The target was an EthD domain-containing protein from Sphingomonadales.

Target sequence: MYKVMWLLKRKAGISHAQFREHYENSHARLAHKYIGHLMLEYKRNYKTETWGGGVPTEVGGSFGPCEWQYDCVTEWVMPDEAAFDEINAIFADPVIGKIFHDDEENFLDRESILLIKCDLVDTGCGDGAGTLSMTRKIGEPV

Starting minibinder sequence: MKIAKILLKEFKKILKGFPKLADFAMYQFSLLIKYFIKNNNPTDKELIEKYKNYVDYFLSYKTGPHV

In silico complex, binder last:
Amino acid sequence: MYKVMWLLKRKAGISHAQFREHYENSHARLAHKYIGHLMLEYKRNYKTETWGGGVPTEVGGSFGPCEWQYDCVTEWVMPDEAAFDEINAIFADPVIGKIFHDDEENFLDRESILLIKCDLVDTGCGDGAGTLSMTRKIGEPV
Amino acid sequence: MKIAKILLKEFKKILKGFPKLADFAMYQFSLLIKYFIKNNNPTDKELIEKYKNYVDYFLSYKTGPHV
Repeated sequence: MYKVMWLLKRKAGISHAQFREHYENSHARLAHKYIGHLMLEYKRNYKTETWGGGVPTEVGGSFGPCEWQYDCVTEWVMPDEAAFDEINAIFADPVIGKIFHDDEENFLDRESILLIKCDLVDTGCGDGAGTLSMTRKIGEPV
Repeated sequence: MKIAKILLKEFKKILKGFPKLADFAMYQFSLLIKYFIKNNNPTDKELIEKYKNYVDYFLSYKTGPHV
């Protein structure tokens, strides 16, 4: 499996809600149409809040609510890196590339896009045998 | 002499004017040519036409990646 993450910032002049609405109702549908056959997972993670820390002059840090410039982390999981290359070859088609470019200009700060290429390691889910007496099992009502 | 190699060199000259996009654009163009050759077995004329269409697209939008 091959995973990438896109850090995405909304275009100036729109709200986070408008960014999310456009991405779900237009851009995600374009992605399904043109490149969805090359993906195992296609997920948009919309920021609700960010927690972090650090101060400019400190040794050690803080941890609490903070600001982060990105509105969304989009995940692509593909069978292999060749699928990522095939997606980028599809986007090199001037017709498809123009469709994606024009739609991205409605909601995205294209100059702020970051790509994180991942070496994905998945250990699966544990049974929690060491701590179940202290916590709930996954899927139990709170 | 293979026309694909010539087109890659010509595109590299164009990218000297676009240093911030050069690495991605060369990556994307190289893939376009590779997959077009593999899937279509094009003539030199068809490959040159593909190059011209991509260059016109790149120059019009100066586009990086799509998401």

All structures and binding effects described here were predicted by computation, and none was measured in an experiment.

The first round combined N53R, Y54A and V67T. The binder's Asn53 had grazed target Pro94, Tyr54 had rested on target Ala92, and Val67 had nestled against target Trp6 and Leu8. Predicted binding worsened, so the starting sequence remained the working design. No reliable pose emerged, but shrinking Tyr54 and making Val67 polar may have cost hydrophobic contact.

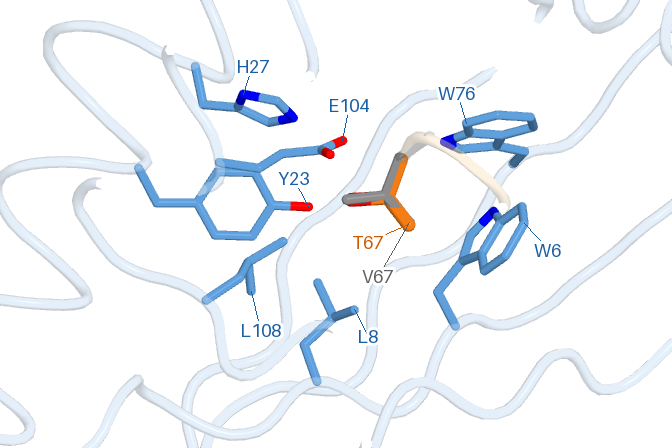
V67T, with the old side chain gray, the new one orange, and target residues including Trp6, Leu8 and His27 blue. These views use one predicted model apiece and draw its polar contacts as dashes; the text goes by what most predictions agree on, which may be fewer bonds.

Round two tested Y61L alone, at a helix 3 tyrosine lying against target Lys98 and His101. The variant was expected to bind more weakly than the working design. Its placement was uncertain; leucine perhaps lacked the reach and flat face that suited those neighbours.

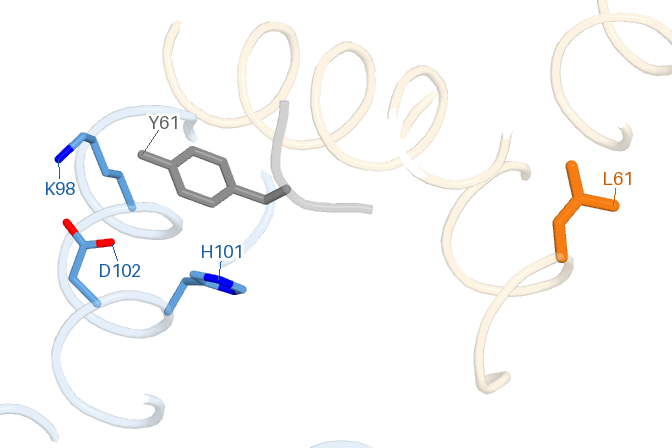
Y61L overlaid on the earlier pose, with target Lys98, His101 and Asp102.

Round three brought Q28L, Y61T and T63H. Binder Gln28 had touched target Ala92, while Tyr61 and Thr63 both met target His101, the latter through a hydrogen bond. The computed effect on binding was negative. The model settled on no clear pose, and losing the Tyr61 ring again was one possible cause.

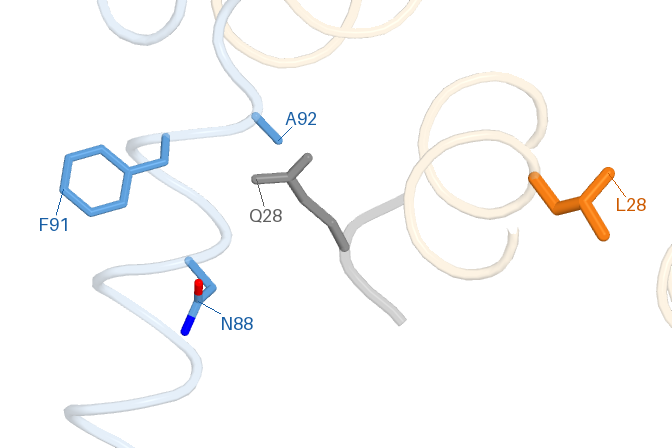
Q28L overlaid on the earlier pose, with target Asn88, Phe91 and Ala92.

Round four placed Q28Y, L31R and L32Q on helix 2, where Gln28 and Leu32 had met target Ala92 and Leu31 had covered target Asp85 and Ala89. The modelled complex weakened greatly. It had no dependable geometry, but polar side chains were plausibly poor substitutes for leucines over the target's alanines.

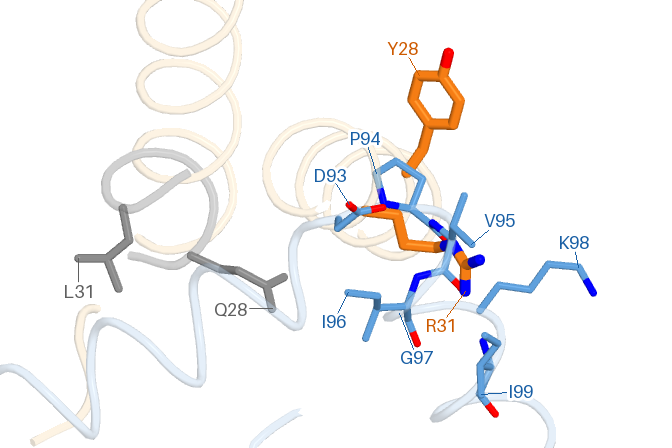
L31R and Q28Y overlaid on the earlier pose, with target Asp93 through Ile99.

Round five changed the same leucines and the valine beside target Trp6 and Leu8, through L31R, L32I and V67K. In the prediction, the variant behaved as a severely compromised binder. Its contacts could not be assigned, though putting charges at two hydrophobic contact positions was likely costly.

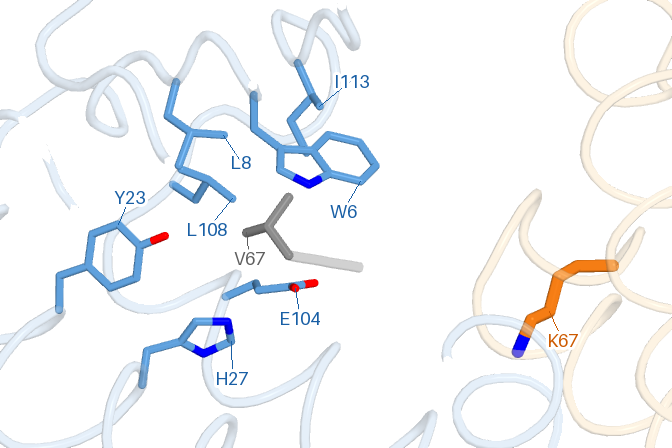
V67K overlaid on the earlier pose, with target residues including Trp6, Leu8 and Leu108.

Round six introduced L32Y, Y35F and Y54F. Binder Leu32 and Tyr54 had both touched target Ala92, and Tyr35 had lain on target Glu86 and Ala89. Predicted binding improved, and this became the working design. Both phenylalanines kept the old contacts, Tyr32 additionally reached target Asp93 and Pro94, and binder Leu31 picked up target Asn88. Broader coverage may have helped, but no replacement was tested separately.

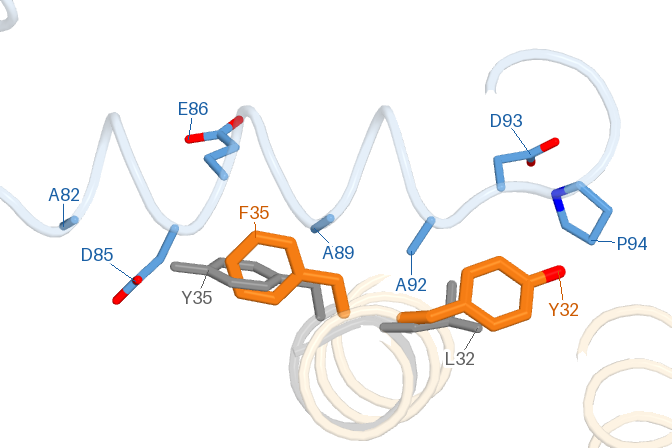
Y35F and L32Y, with target residues including Glu86, Ala89, Ala92 and Asp93.

Round seven tried L31V, Y57F and H66Y. Leu31 had contacted target Asp85, Asn88 and Ala89, and Tyr57 target Pro94 and Gly97. His66, in the binder's tail, had sat among target Phe91, Phe100 and His101, hydrogen bonding to Glu104 and Arg110. Modelled binding improved, and all three replacements were carried forward.

Val31 kept the leucine's partners, and Phe57 added target Lys98. Tyr66 exchanged the histidine's hydrogen bonds for one to target His101 and extended its packing to Gly97 and Arg110. Elsewhere, binder Tyr27 settled against target Phe84 and Asp85, and Gln28 bonded to the backbone of target Asn88, although Tyr32 left target Pro94. The gain may have reflected a closer overall fit.

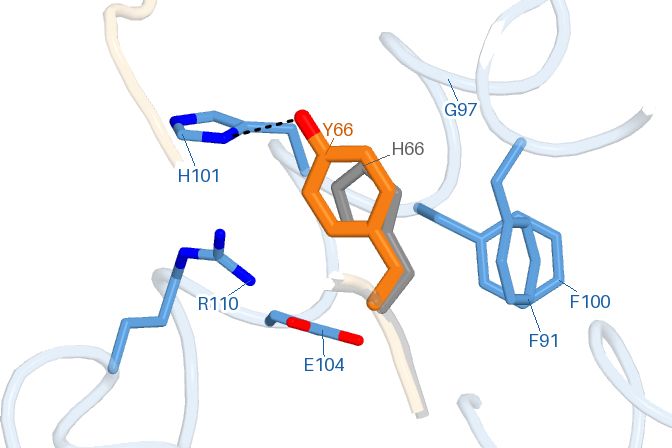
H66Y among target Phe91, Gly97, Phe100, His101, Glu104 and Arg110.

Round eight combined Y32F, F54V and Y66E, altering two rings on target Ala92 and the one beside target Phe91 and Phe100. The variant was expected to bind about as tightly as the working design, which was retained. Glu66 touched only those two phenylalanines, Val54 shifted to target Pro94, and Phe32 added target Ala89. A new salt bridge from binder Lys50 to target Asp93 may have helped offset the lost packing.

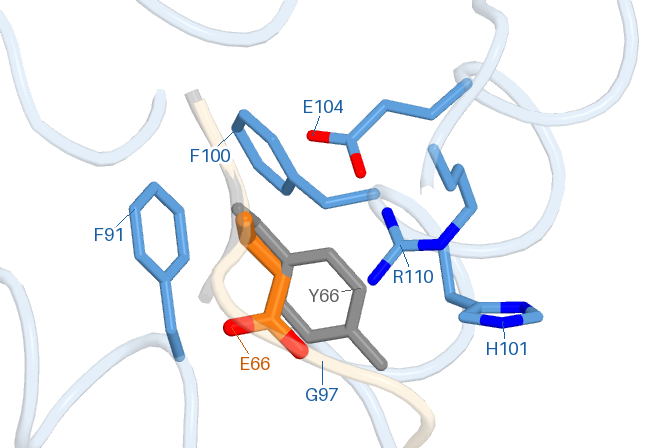
Y66E, with target residues including Phe91, Phe100 and Arg110.

Round nine, Y66G, removed that same tail side chain and its hydrogen bond to target His101. The predicted effect on binding was negative. Glycine made only glancing contacts, and hydrogen bonds from binder Gln28 to target Asn88 and binder Pro65 to target Arg110 disappeared. An emptied site and a more flexible tail were plausible causes.

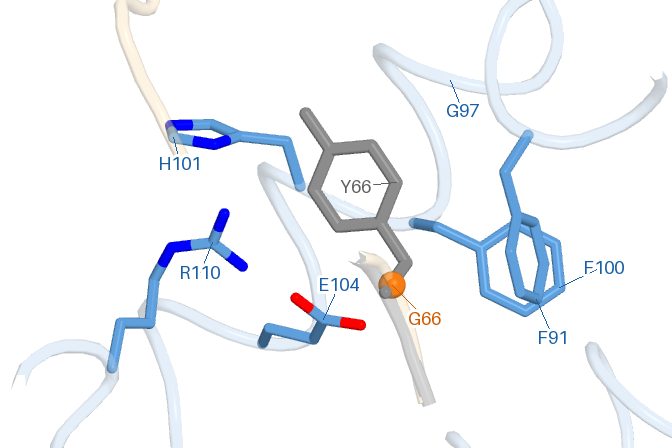
Y66G, with target residues including Phe91, His101 and Glu104.

Round ten tested Y66D, where the tyrosine's neighbours had included target Glu104 and Arg110. The modelled complex stayed about as stable as before, and the working design kept Tyr66. Aspartate still met target Phe91 and Phe100 and formed a salt bridge with Arg110, which perhaps compensated for its smaller surface and the nearby like charge of Glu104.

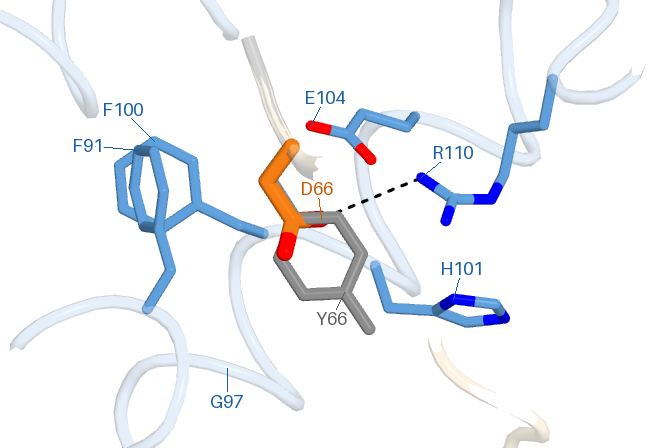
Y66D, with target residues including Phe100, Glu104 and Arg110.

Round eleven brought Q28W, F57L and V67F. Gln28 had bonded to target Asn88, Phe57 had covered target Pro94, Gly97 and Lys98, and Val67 had met target Trp6 and Leu8. Binding was predicted to deteriorate sharply. With no trustworthy pose, crowding by the new rings and loss of the old one were only candidate explanations.

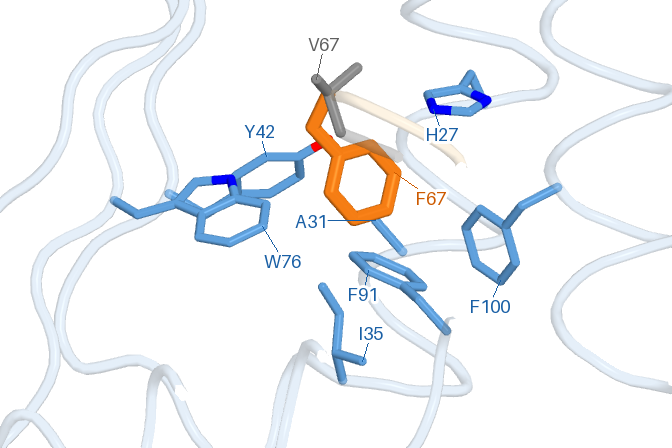
V67F, with target residues including His27, Trp76, Phe91 and Phe100.

Round twelve tried F24Y, V31T and P65E. Phe24 had skimmed target Asn88, Val31 had touched target Asp85, Asn88 and Ala89, and Pro65 had leaned on target Trp6. Computed binding worsened greatly. Tyr24 gained a hydrogen bond to target Asn88, while Gln28 lost its own and Thr31 lost contact with that residue. Glu65 kept the proline's contacts. These modest shifts did not explain so large a drop.

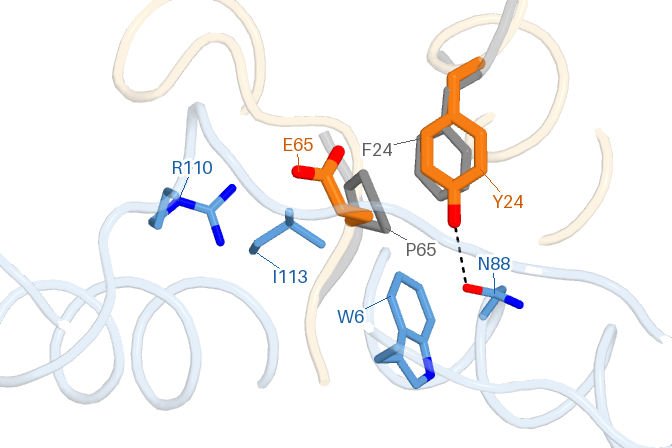
P65E and F24Y, with target Trp6, Asn88, Arg110 and Ile113.

Round thirteen combined F24I, Y27A and F57I. Tyr27 had lain against target Phe84 and Asn88 and hydrogen bonded to Asp85; Phe24 had brushed target Asn88, and Phe57 had spanned target Pro94, Gly97 and Lys98. The variant was expected to bind far more weakly than the working design. It could not be placed reliably, possibly because both contact helices had lost aromatic surface.

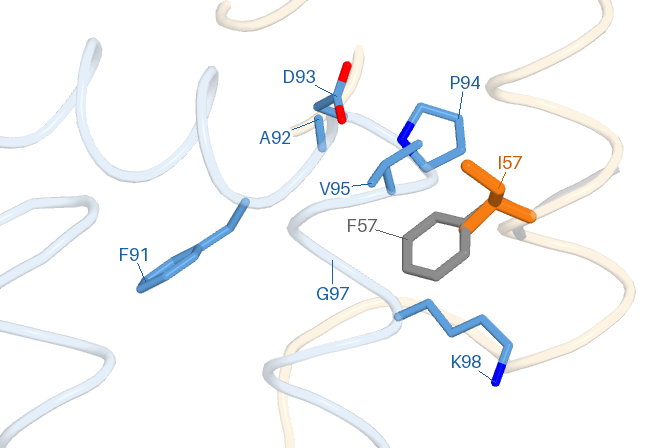
F57I overlaid on the earlier pose, with target residues including Pro94, Gly97 and Lys98.

Round fourteen introduced Y32I, F57I and Y66W, at rings that had touched target Ala92, Pro94 and Phe91, respectively. The modelled effect on binding was strongly negative. No convincing pose resulted. Isoleucine may have fitted poorly over target Gly97, or tryptophan may have been too bulky for the tail's site.

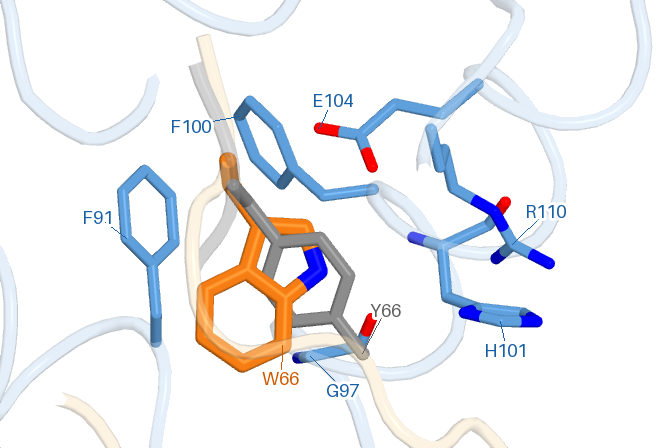
Y66W, with target residues including Phe91, Phe100 and His101.

Round fifteen tested N53M, F57W and T63N. Asn53 had grazed target Pro94 beside the patch covered by Phe57, and Thr63 had touched target His101 and Arg110. The predicted complex weakened greatly. Met53 remained peripheral, Trp57 reached target His101, and Asn63 hydrogen bonded to it. However, binder Tyr61 lost target Lys98 and Gln28 lost its bond to target Asn88, suggesting that the new contacts disturbed the wider fit.

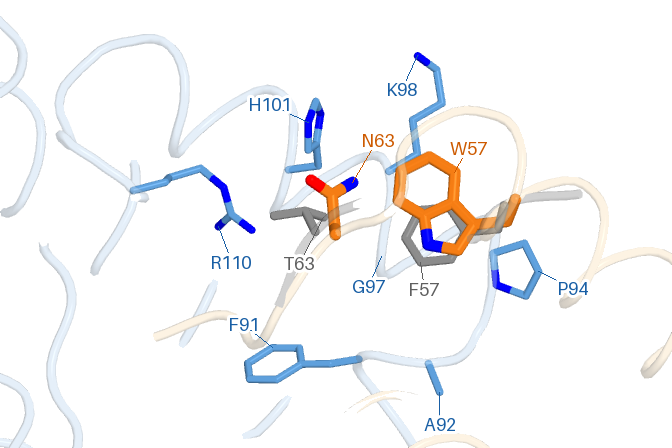
F57W and T63N, with target residues including Pro94, Lys98 and His101.

Round sixteen made the single replacement K50M, at a helix 3 lysine in faint contact with target Asp93. The variant behaved as an improved binder in the model and became the working design. Met50 had no persistent target contact, so the interface did not explain the gain; an effect on the binder's own helix was possible.

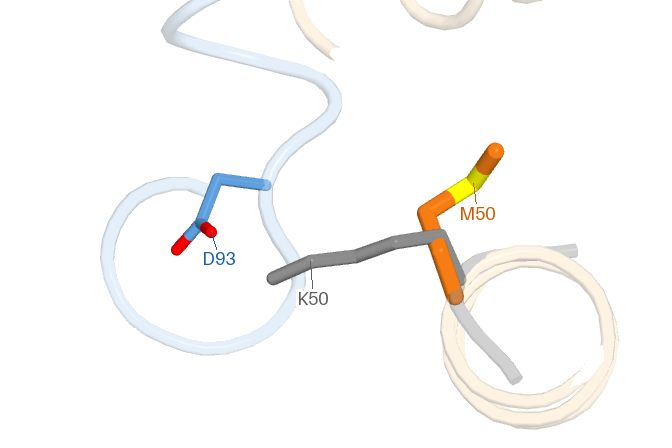
K50M, with target Asp93.

Round seventeen combined F24Y, Y27F and F35W. Phe24 had skimmed target Asn88, Tyr27 had hydrogen bonded to target Asp85, and Phe35 had covered target Asp85, Glu86 and Ala89. Predicted binding deteriorated. Phe27 kept its packing without the hydrogen bond, and Trp35 traded target Asp85 for Ile90. As in round twelve, Tyr24 bonded to target Asn88 while Gln28 let go, so the two interactions may have been incompatible.

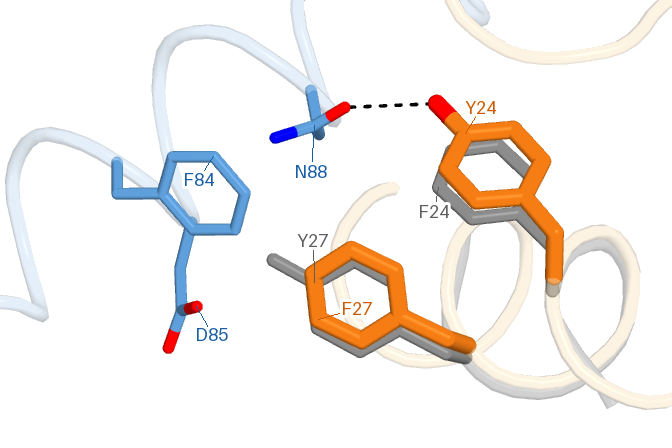
Y27F and F24Y, with target Phe84, Asp85 and Asn88.

The best design overall came from round sixteen and carried L31V, L32Y, Y35F, K50M, Y54F, Y57F and H66Y. It was predicted to bind far better than the start, with a confidently modelled interface.

Final sequence: MKIAKILLKEFKKILKGFPKLADFAMYQFSVYIKFFIKNNNPTDKELIEMYKNFVDFFLSYKTGPYV

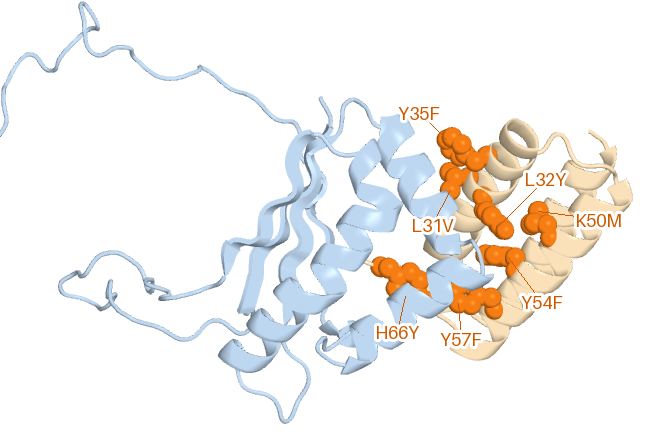
The final complex, with the target pale blue, the binder pale orange, and side chains that differ from the start as orange spheres.

The predictions favored a largely aromatic face across two binder helices. On helix 2, this meant Tyr27 hydrogen bonding to target Asp85, Gln28 bonding to the backbone of target Asn88, an aliphatic residue at 31, and rings at 32 and 35 over target Ala92 and Ala89. On helix 3, it meant methionine at 50, phenylalanines at 54 and 57 against target Ala92 and the Pro94 to Lys98 stretch, and Tyr61 beside target Lys98 and His101. In the tail, Pro65 and Val67 supplied compact nonpolar side chains near target Trp6, plus backbone hydrogen bonds. Position 66 needed a side chain reaching target Phe91 and Phe100, with aspartate serving about as well as tyrosine.

The predictions disfavored leucine at binder position 61 and glycine at 66. On the less certain evidence of combined replacements, they also argued against polar residues at 31 or 67, aliphatic residues or tryptophan at 57, tyrosine at 24, and giving up the hydrogen bonds of Tyr27 and Gln28.